# A nanobody against a helical face of a response regulator

A methionine sits on a helix of the target, a response regulator transcription factor from a Terasakiella species, and side chains from two loops of a nanobody (VHH) gather around it. Its flexible, nonpolar side chain lies among small and polar neighbors, with charged residues farther out.

The target sequence, possibly one domain of the protein, is: MIRPRILIVEDTQSIRMMAASIVETLGGKVVGVANDGIEAEEKFLKHKPDLTLLDIEMPNRNGIDTLSTLLNIQGDAKIVMLTAVGDISVAERCIRLGACGYLMKDFQSPEFKDGLKQLLDTA

The starting nanobody is: EVQLVESGGGLVQAGGSLRLSCVASGIIKASNIMAWYRQPPGNERDWVATIMGELTVYADSVKGRFTVSRDNAKNTLYLQMNSLEPEDTATYYCWDMDRDIWGQGTLVTVSS

Co-folded model of the target and the binder:
Amino acid sequence: MIRPRILIVEDTQSIRMMAASIVETLGGKVVGVANDGIEAEEKFLKHKPDLTLLDIEMPNRNGIDTLSTLLNIQGDAKIVMLTAVGDISVAERCIRLGACGYLMKDFQSPEFKDGLKQLLDTA
Amino acid sequence: EVQLVESGGGLVQAGGSLRLSCVASGIIKASNIMAWYRQPPGNERDWVATIMGELTVYADSVKGRFTVSRDNAKNTLYLQMNSLEPEDTATYYCWDMDRDIWGQGTLVTVSS
């Protein structure tokens, strides 16, 4: 089975590292990381990932703007939003805008790991 | 631009140890996410370990046998490999994940 190629867009370094490590543990292949929407666009074009994990909350360019930018580059891009509890309504709006799903940023939970594994298996 | 150069590979008998080095041509901040990957002959690169600051995470296949560390004064990342097995045979690469820069690799061959 070819391992799906994953880009992670997250501004917090420790969260970015943990997400990358969990992706690798679950059988995905991390091809790049980005700390903001500008870097995300650059890495997306460079690596052409199968799946992008995109944080909704980023200080320089928010996740909704980044989602729109990546979908303008590739209309069928598979983008999954990373969200905090207070942002679920924003995550649901992202689904209407073309994101293929969302995951809560609770890396200790089995729900996060099971959800991510399912996304990796269908990427 | 930072360049990464791995060294320390070689031929070793099963059960043996090697220490790999990854030397950067520029400053690597402790906060940079650095990783070791390996590519067995005829296969894709597999993740080995990741380090950021004092945080380390290892692939299950190497946990307890491999230790990643760094020497900031020397801009060098290390991979200590103990209890080597023939399935550890691979070209080992270091990756500056944040800068998206790979080294050229160093070959480790573990004979039975």

Numbering runs sequentially along each chain and follows no antibody scheme. All structures and binding changes described here are computational predictions, not experimental observations.

The methionine is target M17, and it initially meets binder I33 from CDR1 and T50, M52 and L55 from CDR2. In the binder's framework, W47 lies against target S21 and E24, Y37 hydrogen-bonds to E24, and E44 and D46 form salt bridges with target K29 and R3. CDR3 reaches target R16, the stretch from V30 to V33, and K46 and H47.

Each round mutates the running best, which is at first the starting nanobody. Mutations always refer to binder residues.

## The CDR3 aspartates

Round 1 tests D100K. Versus the running best, it is predicted to bind far worse, and it is dropped. Binder D100 forms a salt bridge with target K46 and a hydrogen bond with H47. Lysine reverses the charge beside these residues, so repulsion plausibly replaces attraction. The variant cannot be placed reliably on the target, which leaves its contacts unknown.

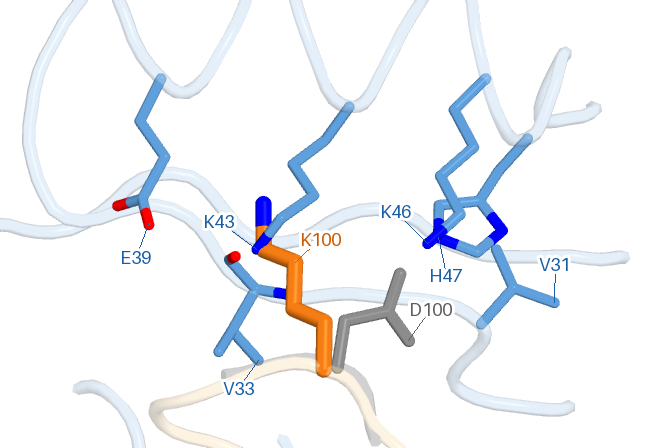
D100K laid onto the earlier pose near target K43, K46 and H47, with the old side chain gray, the new one orange and target residues blue. These views use one predicted model apiece and draw its polar contacts as dashes; the text follows the consensus of the predictions, so the two can differ.

Round 2 tests D98P. The predicted change in binding is a large decrease, and the mutation is discarded. Binder D98 pairs with target R16 in a salt bridge, which proline cannot make. Proline also restricts the backbone and may distort CDR3. With no trustworthy pose for the variant, these explanations cannot be separated.

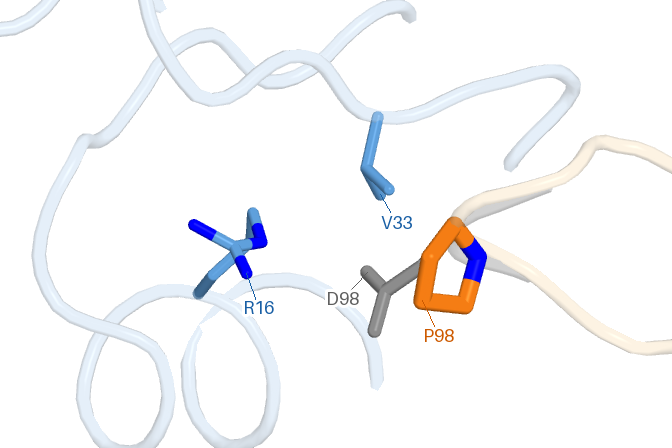
D98P laid onto the earlier pose, with target R16 and V33.

## CDR1 and CDR2 near target Q13

Following K29I in round 3, the target is predicted to be bound better, and this variant becomes the running best. Neither lysine nor isoleucine at binder position 29 keeps a steady contact with the target. The gains appear elsewhere: binder I33 now rests against target Q13, and D98 adds a hydrogen bond to it. The effect is presumably indirect, perhaps through the way CDR1 settles.

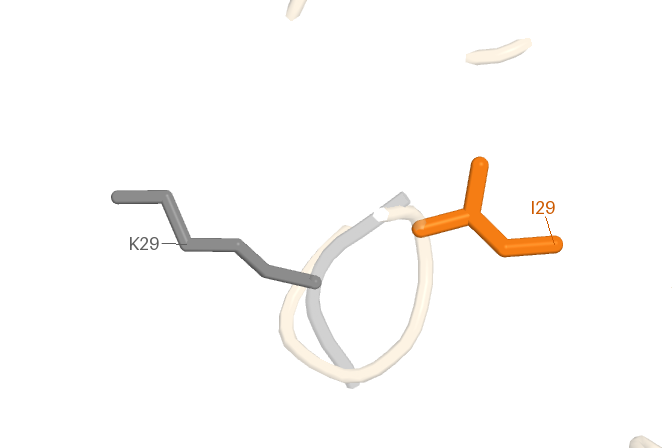
K29I, with no target residue close enough to be drawn.

After M52L in round 4, the binder shows a predicted gain in affinity, and the leucine is carried forward. Both side chains lie against target Q13, S14 and M17, so the contacts alone do not explain the gain. Leucine is similarly nonpolar but branched and less flexible, and it may fit this spot while giving up less freedom on binding.

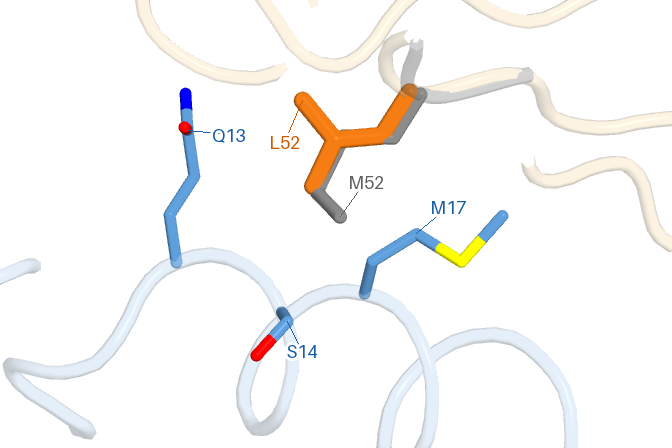
M52L beside target Q13, S14 and M17.

## Between the helix and the strand

Round 5 tests M97K. Versus the running best, the variant is expected to bind far worse and is set aside. Binder M97 at this stage touches target A20 on the helix and V33 on the strand. Lysine has similar reach, but it would bring a charge among nonpolar groups and close to target R16. That is a likely cost, although the variant yields no dependable pose in which to check it.

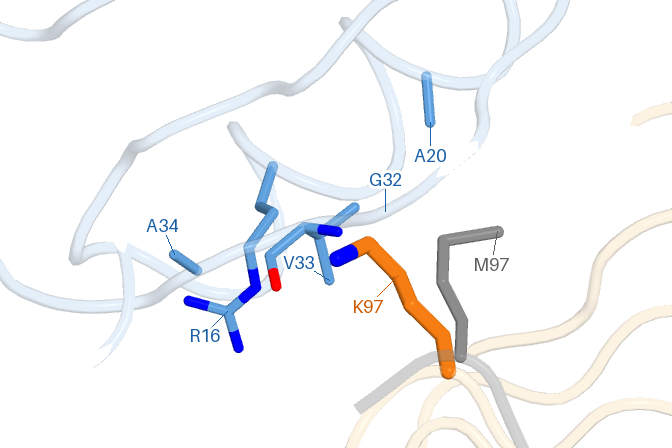
M97K laid onto the earlier pose, with target R16, A20, G32, V33 and A34.

## The residues around target M17

Round 6 tests L52F+L55F. The computed result is a large decrease in binding, so both leucines stay. Binder F52 retains the contacts of L52 with target Q13, S14 and M17, whereas F55 only grazes M17, against which L55 sits well. Rigid rings may fit this helix surface less closely than leucines do, but the loss cannot be assigned to either mutation alone.

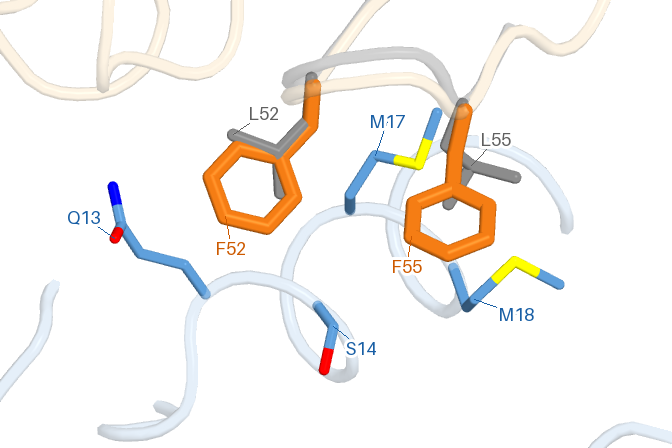
L52F+L55F with target Q13, S14, M17 and M18.

Following N32D+T50H in round 7, the target is expected to be bound better, and the pair joins the running best. Binder position 32 only brushes target Q13, before and after. At position 50, threonine touches just M17, while histidine also reaches A20 and hydrogen-bonds to S21. Binder M97 loses its own contact with A20. A ring with polar nitrogens suits this mix of nonpolar side chains and a hydroxyl, though the round does not isolate its share of the gain.

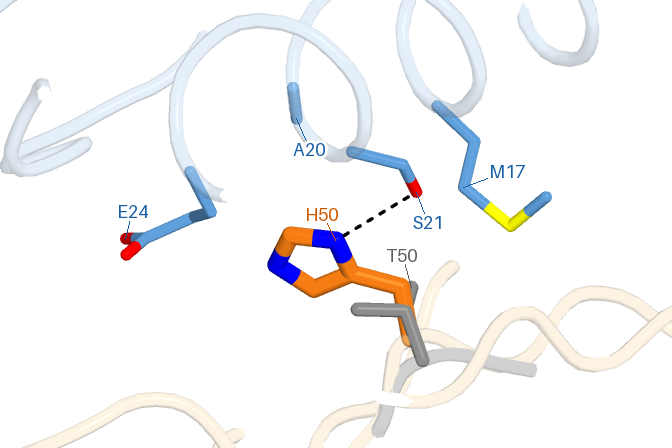
T50H with target M17, A20, S21 and E24.

After D32H+L52N in round 8, the binder shows a predicted loss in affinity, and neither mutation is kept. Binder position 32 remains at the fringe of target Q13. N52 still meets Q13 and M17 but gives up S14. Elsewhere, binder H50 adds packing against S21, and the salt bridge from binder E44 to target K29 disappears. A polar amide is probably a poorer partner for methionine than leucine is, but D32H may also contribute.

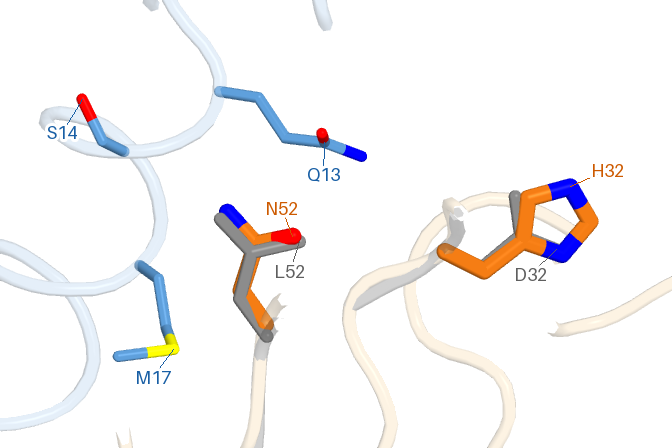
D32H+L52N with target Q13, S14 and M17.

Round 9 tests H50Y. Versus the running best, it is predicted to bind about equally well, and histidine stays. Tyrosine lies against target M17, A20 and S21 but lacks the hydrogen bond to S21. Binder L55 also loses contact with M17, and D100 with target K43. The broader ring may make up for these losses, which suggests that the hydrogen bond is not essential.

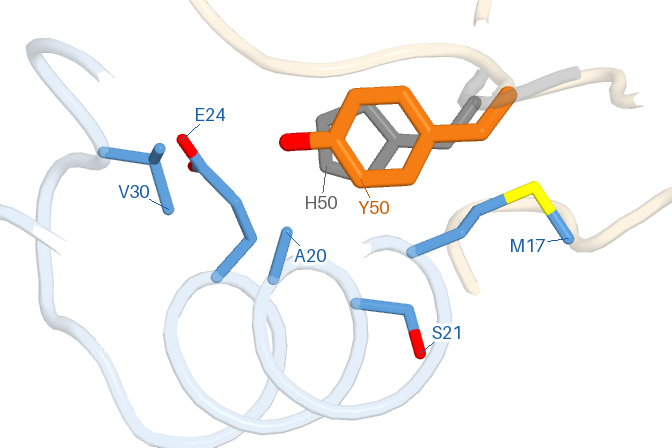
H50Y with target M17, A20, S21, E24 and V30.

Round 10 tests I33Q+H50N. The modelled change in binding is a decrease, and the pair is dropped. Binder I33 spans target Q13, R16 and M17, whereas glutamine keeps only M17. N50 preserves the M17 contact and the hydrogen bond to S21 but no longer reaches A20. The salt bridge between binder E44 and target K29 is lost too. Thinner packing along the helix is a reasonable explanation, with neither mutation singled out.

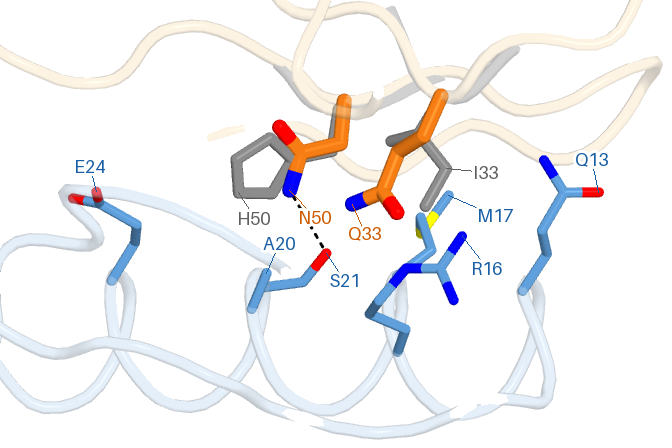
I33Q+H50N with target Q13, R16, M17, A20, S21 and E24.

Following H50R in round 11, the target is predicted to be bound far worse, so histidine again stays. Arginine touches target M17 and A20 and hydrogen-bonds to S21, just as histidine does, so the contacts do not account for the loss. One possibility is the cost of confining a long, charged side chain where the largely neutral rings of histidine and tyrosine are accommodated.

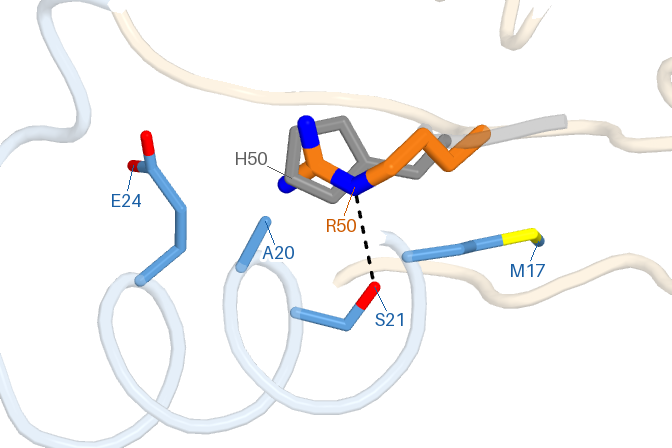
H50R with target M17, A20, S21 and E24.

## The basic patch around target K46

After D100N in round 12, the binder shows a computed loss in affinity, and the aspartate is retained. In the running best, binder D100 rests against target K43 as well as bonding to K46 and H47. Asparagine has nearly the same shape but no charge, and it makes only glancing contact with K46 and H47. Binder W95 also loses target G32. Together with D100K, this points to the negative charge itself: removing it is unfavorable, and reversing it appears more so.

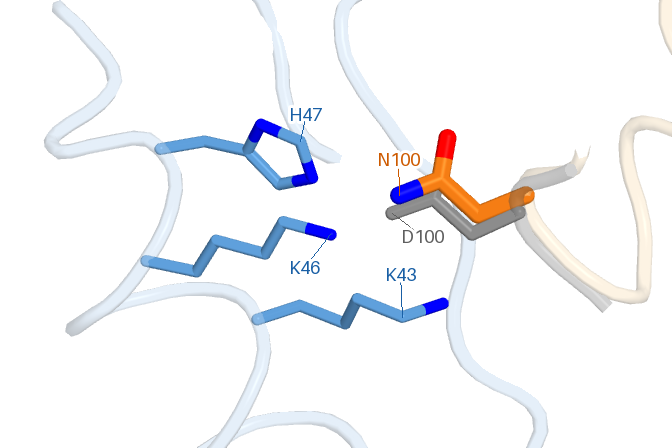
D100N with target K43, K46 and H47.

## The margins of the helix face

Round 13 tests I51S. Versus the running best, it is expected to bind about as well, and it is not adopted. Isoleucine and serine at binder position 51 both hardly touch target M17. Although its neighbors in the sequence lie directly on the helix, this side chain seems to add little to the interface.

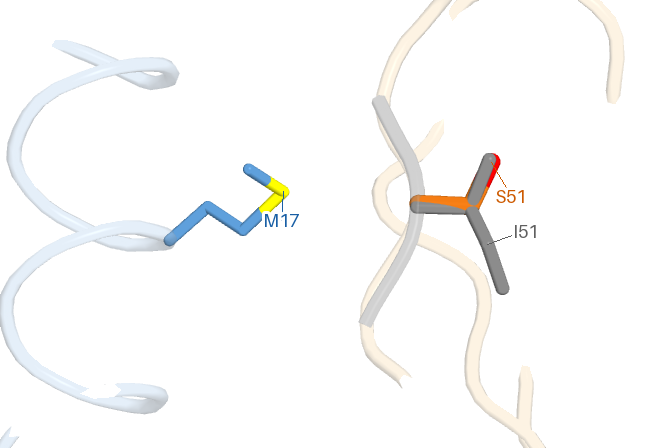
I51S near target M17.

Round 14 tests L55R. The predicted change in binding is essentially none, and leucine remains. Arginine keeps the contact with target M17, possibly through the hydrocarbon part of its side chain while the charged tip stays in water. The contrast with H50R shows that positions touching the same target residue can differ sharply in what they accept.

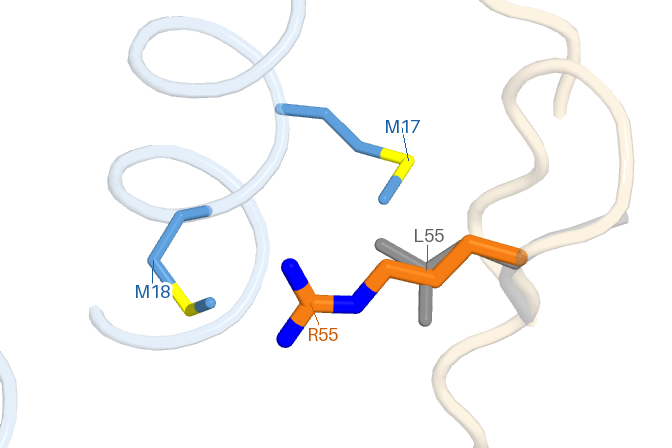
L55R with target M17 and M18.

Following I33L+D98N in round 15, the target is predicted to be bound about as well as before, and the running best is unchanged. Binder L33 keeps target R16 and M17 but loses Q13. N98 keeps the hydrogen bond to Q13 and replaces the salt bridge to R16 with a hydrogen bond. Unless the mutations offset each other, position 98 seems able to do without its charge as long as it can still make polar contacts.

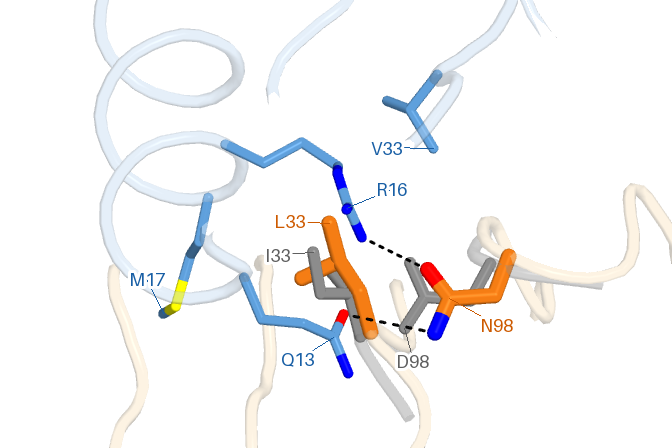
I33L+D98N with target Q13, R16, M17 and V33.

After I51G in round 16, the binder shows approximate parity in predicted affinity, and isoleucine stays. Glycine, like isoleucine, only skims target M17. Removing the side chain altogether supports the reading of I51S, although neither round says whether the nanobody's fold would remain as stable.

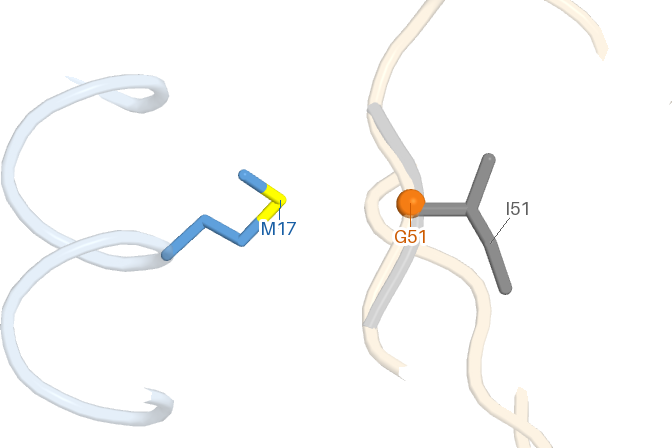
I51G near target M17.

## What the target wants from a binder

The best design overall comes from round 7 and carries K29I+N32D+T50H+M52L. It has a confidently modelled interface and is predicted to bind far better than the starting nanobody.

Its sequence is: EVQLVESGGGLVQAGGSLRLSCVASGIIIASDIMAWYRQPPGNERDWVAHILGELTVYADSVKGRFTVSRDNAKNTLYLQMNSLEPEDTATYYCWDMDRDIWGQGTLVTVSS

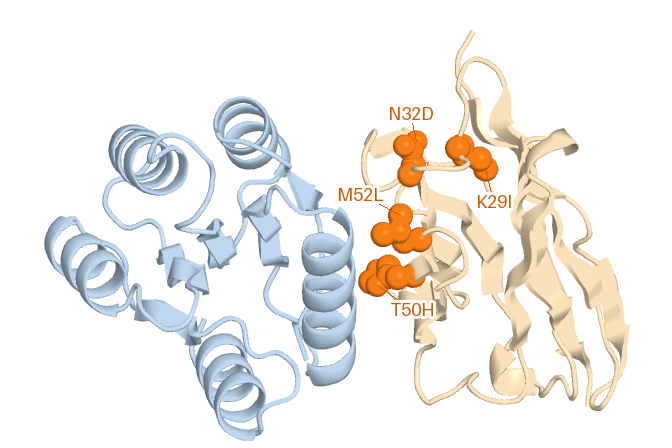
The whole final complex, with the target pale blue, the binder pale orange and the side chains that differ from the start as orange spheres.

The predictions favor close, uncharged packing around target M17. That means leucine at binder position 52, isoleucine or perhaps leucine at 33, and a histidine or tyrosine ring at 50 that also covers A20 and meets S21. Binder positions 51 and 55 are more permissive, and isoleucine is preferred to lysine at 29 despite making no steady contact.

In CDR3, the predictions favor an aspartate at 100 facing target K43, K46 and H47, a hydrogen-bonding side chain at 98 for Q13 and R16, and nonpolar methionine at 97 against V33. Binder W95, Y37, E44, D46, W47 and V57 complete the modelled interface, but their preferences are untested.

The changes most strongly disfavored are positive charge at binder positions 50, 97 or 100, proline at 98, and phenylalanines at 52 and 55 together. Amides at 52, or at 33 and 50, also accompany weaker predicted binding, though only in paired mutations.